# Designing an antibody Fv against a DUF2241 protein

The target is a DUF2241 domain-containing protein from Spirochaetota.

Target sequence: MDPASGETDLTILLANLEPVLSARRYVFHLGGEDLWGPQPPVPWATICEEEGTTYILDTDQADSIGLAYRDQWARITLHIHSSLHAVGLTAAVSGVLATNGISANMVAGYFHDHLFIPFAHAARALGLLKQLGECTNTGREDSNHG

Starting Fv, with heavy (H:) and light (L:) chains each numbered sequentially: VH: QVQLQQSDAELVKPGASVKISCKASGYPVTYDMMHWAKQKPEQGLEWIGYILYFLGAAKYNEKFKGKATLTADKSSSTAYMQLNSLTSEDSAVYFCKRDSLDHWGQGTTLTVSS VL: DIQMTQSPASLSVSVGETVTITCRASENIDLELAWYQQKQGKSPQLLVYAADTLEDGVPSRFSGSGSGTQYSLKINSLQSEDFGSYYCQHFDHSVNTFGGGTRLEIK

Predicted complex (target, then binder):
Amino acid sequence: MDPASGETDLTILLANLEPVLSARRYVFHLGGEDLWGPQPPVPWATICEEEGTTYILDTDQADSIGLAYRDQWARITLHIHSSLHAVGLTAAVSGVLATNGISANMVAGYFHDHLFIPFAHAARALGLLKQLGECTNTGREDSNHG
Amino acid sequence: QVQLQQSDAELVKPGASVKISCKASGYPVTYDMMHWAKQKPEQGLEWIGYILYFLGAAKYNEKFKGKATLTADKSSSTAYMQLNSLTSEDSAVYFCKRDSLDHWGQGTTLTVSS
Amino acid sequence: DIQMTQSPASLSVSVGETVTITCRASENIDLELAWYQQKQGKSPQLLVYAADTLEDGVPSRFSGSGSGTQYSLKINSLQSEDFGSYYCQHFDHSVNTFGGGTRLEIK
Repeated sequence: MDPASGETDLTILLANLEPVLSARRYVFHLGGEDLWGPQPPVPWATICEEEGTTYILDTDQADSIGLAYRDQWARITLHIHSSLHAVGLTAAVSGVLATNGISANMVAGYFHDHLFIPFAHAARALGLLKQLGECTNTGREDSNHG
Repeated sequence: QVQLQQSDAELVKPGASVKISCKASGYPVTYDMMHWAKQKPEQGLEWIGYILYFLGAAKYNEKFKGKATLTADKSSSTAYMQLNSLTSEDSAVYFCKRDSLDHWGQGTTLTVSS
Repeated sequence: DIQMTQSPASLSVSVGETVTITCRASENIDLELAWYQQKQGKSPQLLVYAADTLEDGVPSRFSGSGSGTQYSLKINSLQSEDFGSYYCQHFDHSVNTFGGGTRLEIK
């Protein structure tokens, strides 16, 4: 295995990251059946933990059932279509955001990885991920001048 | 705390090349993107480009393609900018800055003089 | 590429006056704009990011505003330490562009 193949492959993955910011806002909620009534919303995600069940709901859903929340999160979906490379990709994405002081909560779906970012940082996070894609694509093809 | 320490001022002749360094400390650089900017006396700031330490991948302002070459060494936490085929138009102060908006190097003055 | 047009290029003003500096972008930049202060011989210092958010430690007499293509930095009740140069910067995923700068001089 060529020592440089992992970085070259990661460069290709990053160049094709295709981050997309959702128009919706989300909340993380610890739920119970009594809070939802007879017609519960279908959450964006359900995560079963020993302490209880975490629901990721958009704010319209949370409002519809009267949930109080303080923190709002934006969702950025990485439209890259390679689940076999998600680990290396996730580390680079998280690293860029962390280096810039941006919190991210990562959820790996079957098709895509999703980032939940504090709403106040959403546009900046999206820009950083696009910058990461731009430099990994352009730098390879345009480095002949140096 | 976070510091960006640039190399000393340079006096060089037209036609030469120069390599300016920017050493980062106080934070992990691996996933940082380091930007470079140019400021001529009594003129504004111009963005040159940025480089990702992790992969050494760079994006350039089109104006500086062929003039500037960005490299980085993540093991020494140092980013470099090489300027080629120097002319008097290249005389300026050059800054590195983190992709973050709040950290700049102190500047490196380049004087190109015959 | 996005062009940033900053005005005025210079101002001669007195302490206590209110100053407004503007930047116009050639296209919508969605609040991705920062303002910097630069004292002579020093590197730029961040004042405002995301168009209207003050950096920690920046006096409240500074304020940023705007949206779309039109942005402003306002300095109320100008102090002697506020003289210097001011720059806007658009911080974009593909291009980073500075305005031409505004030199703020004591009258």

All structures and binding outcomes here come from computation, and none has been measured.

## CDR-H3, CDR-H2 and the light chain

Problem 1. In CDR-H3, H:Asp99 hydrogen-bonds to target Gln131, and the H:Ser100 backbone to Asn100 (unprefixed residues are always the target's). What do H:D99E and H:S100K do?

Solution. Predicted binding is improved, and this design becomes the current lead. Both hydrogen bonds remain. H:Glu99 adds packing on Asn100 and Leu128 and a backbone hydrogen bond with Arg124, while H:Lys100 packs on Asn100. Longer side chains probably cover more surface, though neither change is tested alone.

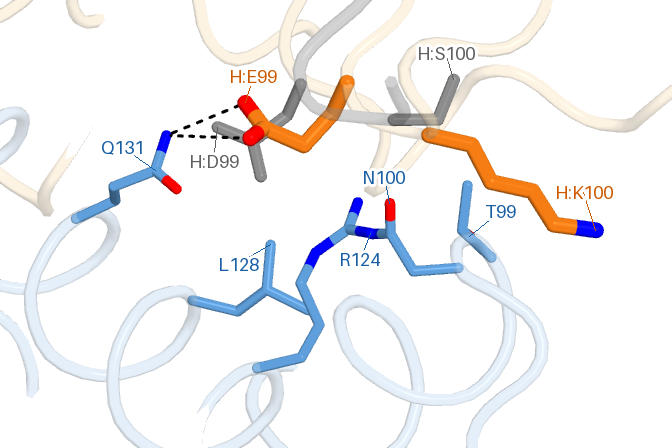
H:D99E and H:S100K near Asn100, Arg124, Leu128 and Gln131, with old side chains gray, new ones orange and target residues blue. Dashes in these pictures mark polar contacts in a single prediction; the text counts only contacts that most of the models share.

Problem 2. In CDR-H2, H:Phe54 rests on Ala92, while H:Gly56 has no steady contact. How do H:F54L and H:G56N fare?

Solution. They give a predicted gain and are carried forward. H:Leu54 only grazes Leu10 and Ala92, and H:Asn56 makes no lasting contact. H:Leu52 gains Leu132 while H:Met33 loses Val96, so the loop may sit better, but the contacts offer no clear explanation.

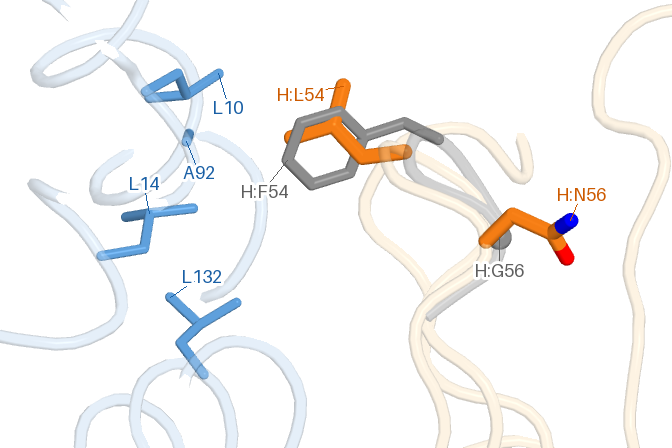
H:F54L and H:G56N with Leu10, Leu14, Ala92 and Leu132.

Problem 3. Neither L:Glu55 in CDR-L2 nor L:Asn96 in CDR-L3 steadily touches the target. What follows from L:E55G and L:N96H?

Solution. Predicted binding is essentially unchanged, so the current lead stays. L:Gly55 remains out of contact, L:His96 brushes Gln131, and L:Phe91 trades Gln131 for Arg124. These positions seem peripheral.

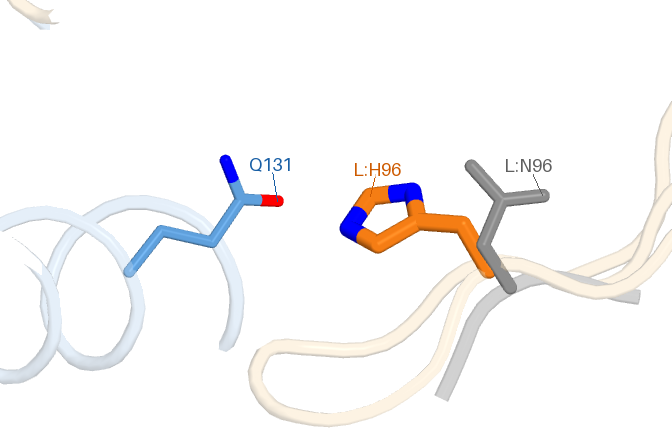
L:N96H beside Gln131.

## Around Gln131 and Glu134

Problem 4. H:Asp32 in CDR-H1 packs on Thr99. H:Lys59 in CDR-H2 forms a salt bridge with Glu134 and touches Cys135. H:Glu99 contacts Asn100, Arg124, Leu128 and Gln131. What happens with H:D32T, H:K59L and H:E99Q?

Solution. The result is a large predicted loss, and the changes are dropped. No reliable binding geometry emerges. Each change removes a charge, so weaker electrostatic pairing is plausible, but no single culprit can be named.

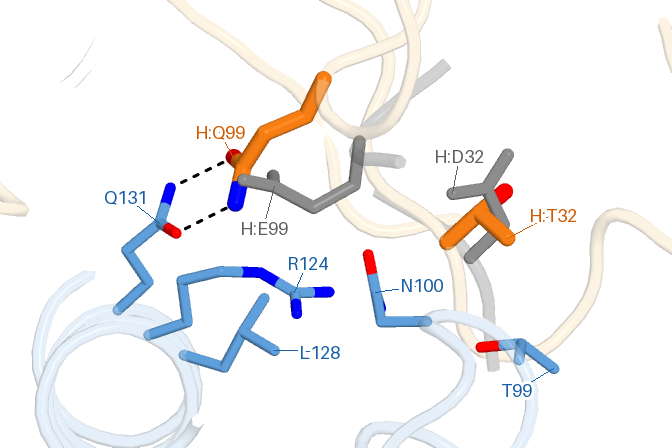
H:E99Q and H:D32T with Thr99, Asn100, Arg124, Leu128 and Gln131.

Problem 5. H:Met33 packs on Gln131. H:Tyr50 in CDR-H2 lies against Gln131 and Cys135 and hydrogen-bonds to the Gln131 backbone. H:Lys100 holds Asn100. How do H:M33H, H:Y50S and H:K100D perform?

Solution. Predicted binding is sharply reduced, and the current lead stands. The complex is too uncertain to read contacts from. Serine probably cannot span the distance tyrosine does, and the other changes may add to the damage.

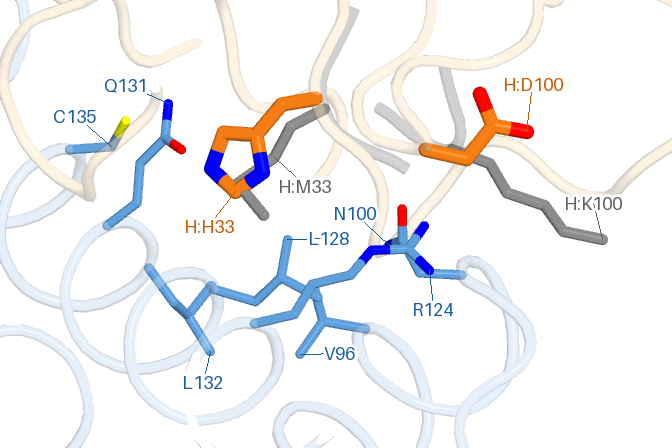
H:K100D and H:M33H with Val96, Asn100, Arg124, Leu128, Gln131 and Cys135.

Problem 6. H:His35 only skims Gln131, whereas H:Tyr50 engages Gln131 and Cys135. What about H:H35L with H:Y50S?

Solution. This pair is predicted to impair binding severely and is set aside. Again the Fv finds no dependable placement. Sharing H:Y50S with the previous round casts suspicion on the missing tyrosine without isolating its effect.

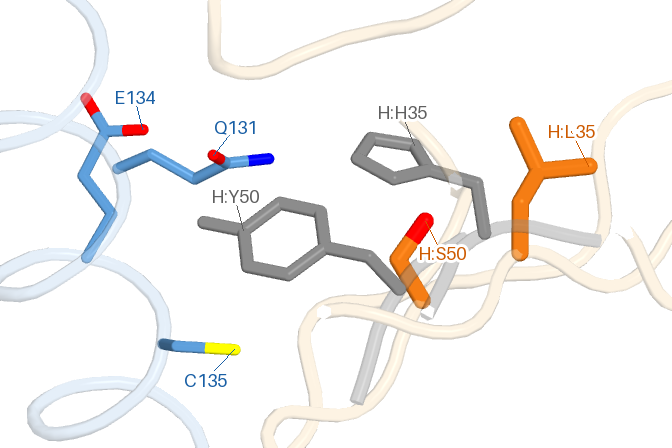
H:Y50S and H:H35L near Gln131, Glu134 and Cys135.

## The CDR-H2 tip and other loop contacts

Problem 7. H:Leu55 lightly touches Thr11, Leu14 and Thr136, and L:Ser94 in CDR-L3 grazes Glu134. What do H:L55Q and L:S94N bring?

Solution. They bring a large predicted loss and are not kept. H:Gln55 hydrogen-bonds to Thr11 and packs on Leu14, but L:Asn94 has no steady partner, and H:Ala57 and H:Lys59 both lose Cys135. The new hydrogen bond may come at the cost of the loop's wider fit.

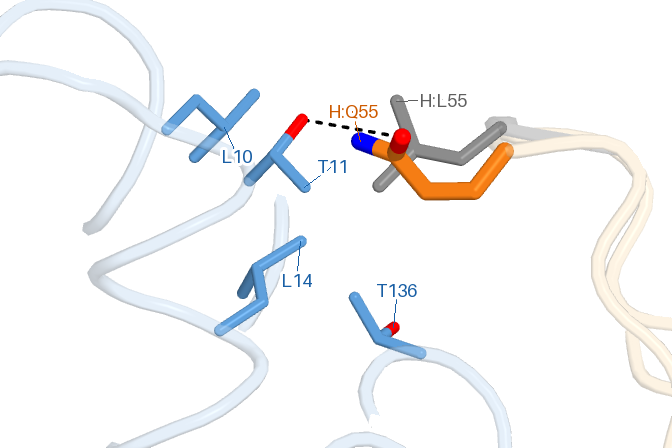
H:L55Q among Leu10, Thr11, Leu14 and Thr136.

Problem 8. H:Leu55 and L:Ser94 make those same light contacts, and H:Lys59 pairs with Glu134 and touches Cys135. How do H:L55I, H:K59L and L:S94V compare?

Solution. Predicted binding is reduced, so the current lead remains. H:Ile55 packs on Thr136, H:Leu59 on Glu134 and Cys135, and L:Val94 on Glu134. The salt bridge is gone, and nonpolar neighbours probably suit a carboxylate poorly.

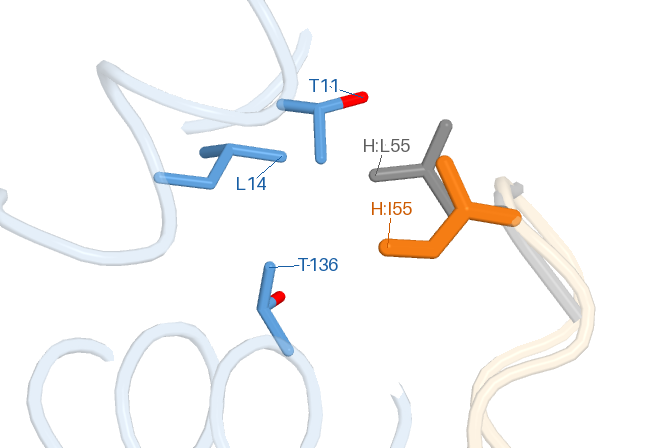
H:L55I with Thr11, Leu14 and Thr136.

Problem 9. H:Leu55 skims Thr11, Leu14 and Thr136, H:Glu99 hydrogen-bonds with Gln131 and Arg124, and H:Leu101 in CDR-H3 brushes Arg124. What is the effect of H:L55G, H:E99L and H:L101V?

Solution. A steep predicted loss rules them out. No trustworthy arrangement of the complex is found. Leucine cannot supply glutamate's charge or side-chain hydrogen bonding, which may matter, although the other two positions also lose bulk.

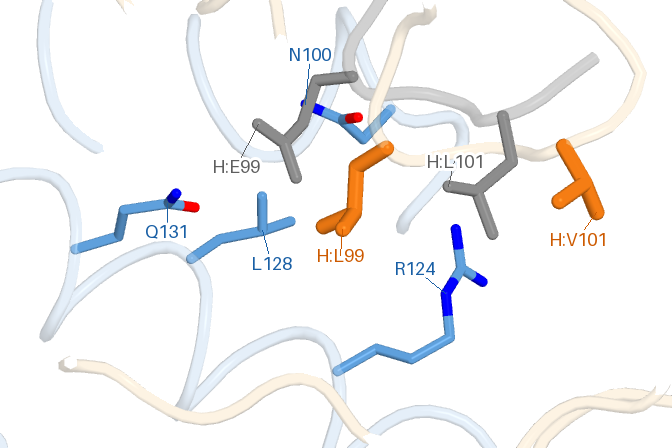
H:E99L and H:L101V near Asn100, Arg124, Leu128 and Gln131.

## Aromatic positions and their surroundings

Problem 10. H:Tyr50 contacts Gln131 and Cys135, H:Lys100 contacts Asn100, and L:Phe91 in CDR-L3 packs on Gln131. What results from H:Y50T, H:K100N and L:F91S?

Solution. Predicted binding is greatly reduced, and the changes are discarded. H:Thr50 retains only Cys135, H:Asn100 keeps only the backbone hydrogen bond, and L:Ser91 loses steady contact. H:Leu52 and H:Ala57 also leave Cys135. New contacts from H:Arg98 to Thr99 and L:Tyr49 to Arg124 apparently cannot make up for removing both rings from Gln131.

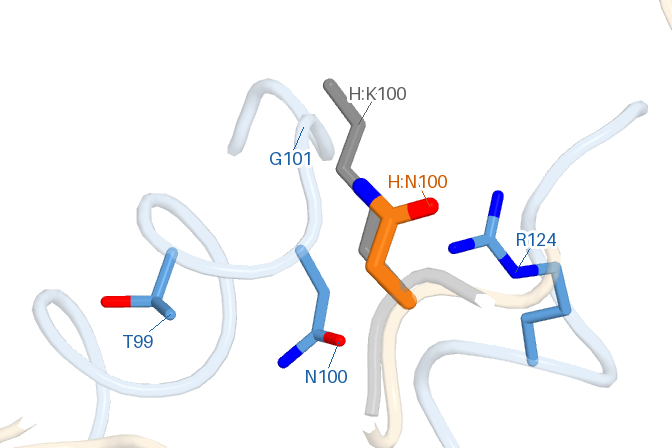
H:K100N with the target's Thr99, Asn100, Gly101 and Arg124.

Problem 11. H:Asp32 sits against Thr99, and L:Ser94 just reaches Glu134. How do H:D32G and L:S94Y turn out?

Solution. They are predicted to impair binding heavily, leaving the current lead in place. The modelled placement is unreliable. Glycine might loosen CDR-H1, or tyrosine might fit poorly beside Glu134, but there are no contacts to confirm either.

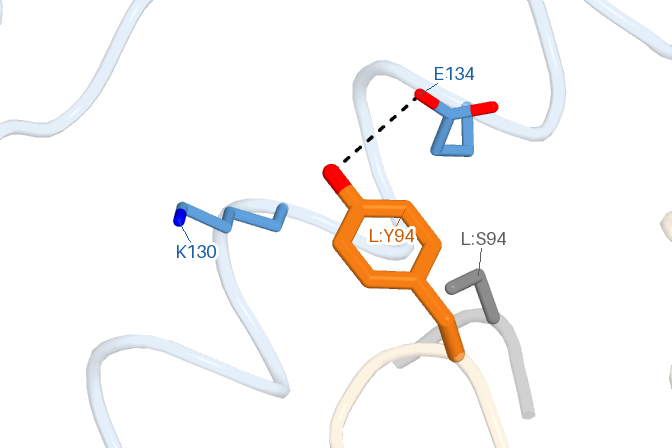
L:S94Y near Lys130 and Glu134.

Problem 12. H:Tyr31 in CDR-H1 covers Ala91, Ala92, Gly95 and Val96, while H:Glu99 spans Asn100, Arg124, Leu128 and Gln131. What do H:Y31K and H:E99I do?

Solution. Another large predicted loss follows, and neither is retained. The Fv cannot be placed with confidence. Charged lysine seems ill suited to that nonpolar helix face, and isoleucine to glutamate's polar partners.

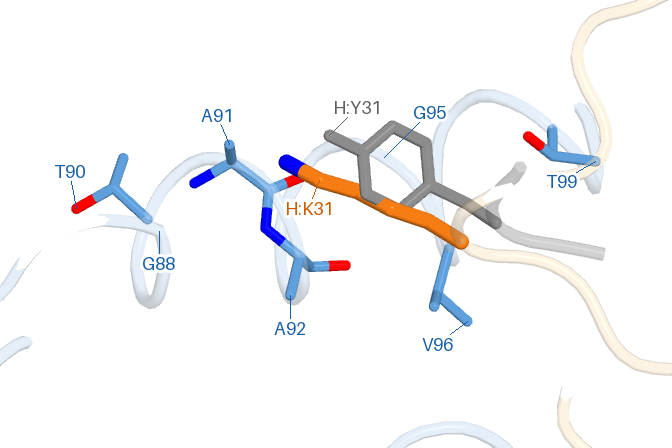
H:Y31K, overlaid on the current lead's pose, with Ala91, Ala92, Gly95, Val96 and Thr99.

Problem 13. H:Tyr31 covers that same patch, H:Ala58 in CDR-H2 grazes Cys135 and Gly139, and L:Ser94 grazes Glu134. What comes of H:Y31G, H:A58S and L:S94V?

Solution. Predicted binding is much reduced, so the current lead holds. H:Gly31 makes a backbone hydrogen bond with Thr99 but abandons the patch. H:Ser58 skims Cys135, and L:Val94 has no steady contact. H:Met33 and H:Leu54 pick up nonpolar contacts, which probably cannot replace the ring.

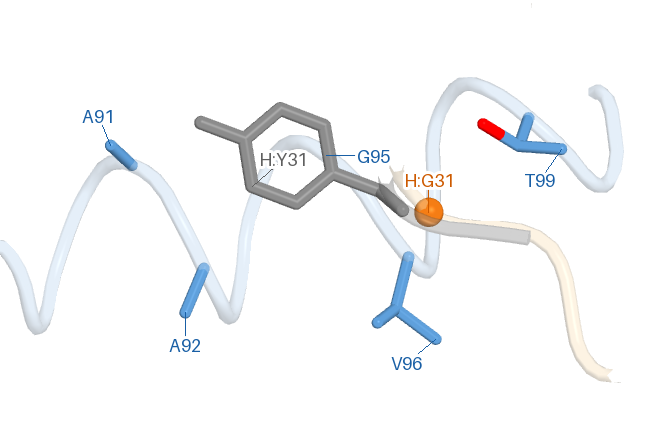
H:Y31G over Ala91, Ala92, Gly95, Val96 and Thr99.

Problem 14. In CDR-L3, L:Phe91 packs on Gln131, while L:Val95 and L:Asn96 lack steady contacts. How do L:F91Y, L:V95P and L:N96H fare?

Solution. The trio is predicted to improve binding and becomes the current lead. L:Tyr91 packs on Arg124, as do H:Glu99 and L:Glu32, while L:His93 loses Gly127 and Lys130. L:Pro95 stays clear of the target, and L:His96 brushes Gln131. Surrounding the arginine with a ring and acidic groups may help, as may proline stiffening the loop. Round 3 included L:N96H and a similar ring shift without a predicted gain, so those alone seem insufficient.

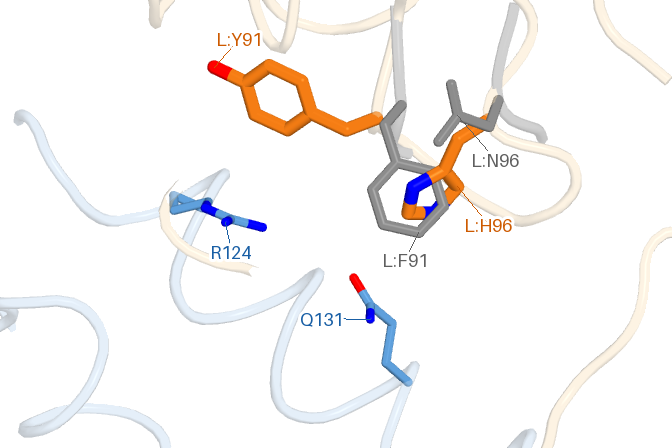
L:F91Y and L:N96H with Arg124 and Gln131.

## The whole interface

The best design comes from round 14 and carries H:F54L, H:G56N, H:D99E, H:S100K, L:F91Y, L:V95P and L:N96H. Its predicted binding is greatly improved over the start, and its interface is modelled with confidence.

Final Fv: VH: QVQLQQSDAELVKPGASVKISCKASGYPVTYDMMHWAKQKPEQGLEWIGYILYLLNAAKYNEKFKGKATLTADKSSSTAYMQLNSLTSEDSAVYFCKREKLDHWGQGTTLTVSS VL: DIQMTQSPASLSVSVGETVTITCRASENIDLELAWYQQKQGKSPQLLVYAADTLEDGVPSRFSGSGSGTQYSLKINSLQSEDFGSYYCQHYDHSPHTFGGGTRLEIK

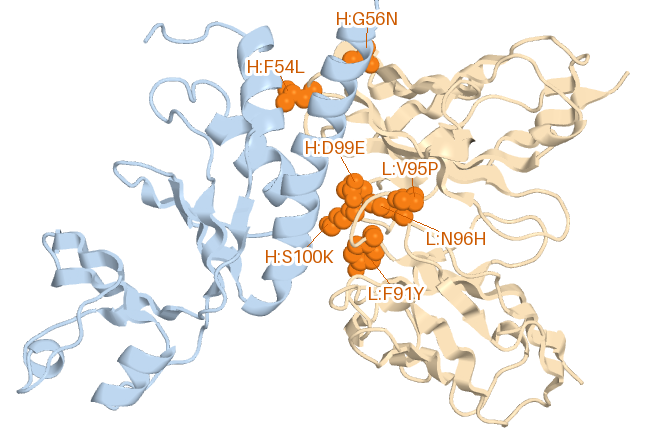
The final complex, with the target pale blue, the binder pale orange and side chains that differ from the start as orange spheres.

Because changes always come in groups, preferences at single positions are inferences. The predictions favor tyrosine at H:31, lying over the small nonpolar residues from Ala91 to Val96, and at H:50, reaching the Gln131 backbone and Cys135. H:Met33 against Gln131, and H:Leu52 and H:Ala57 against Cys135, supply further packing.

They also favor glutamate at H:99, which in the final model hydrogen-bonds to Gln131 and forms a salt bridge with Arg124. An aromatic ring at L:91 and L:Glu32 accompany it at Arg124, and the long H:Lys100 lies against Asn100. Glu134 appears to prefer polar company: L:Ser94 now hydrogen-bonds to it, and H:Lys59 packs against it, though no longer as a salt bridge.

The predictions argue against shrinking the interface rings, removing the charge at H:99 or putting nonpolar groups beside Glu134. H:Asp32, H:Leu55 and L:Ser94 also look best left alone, since every design replacing one shows a predicted loss, even when it gains new contacts.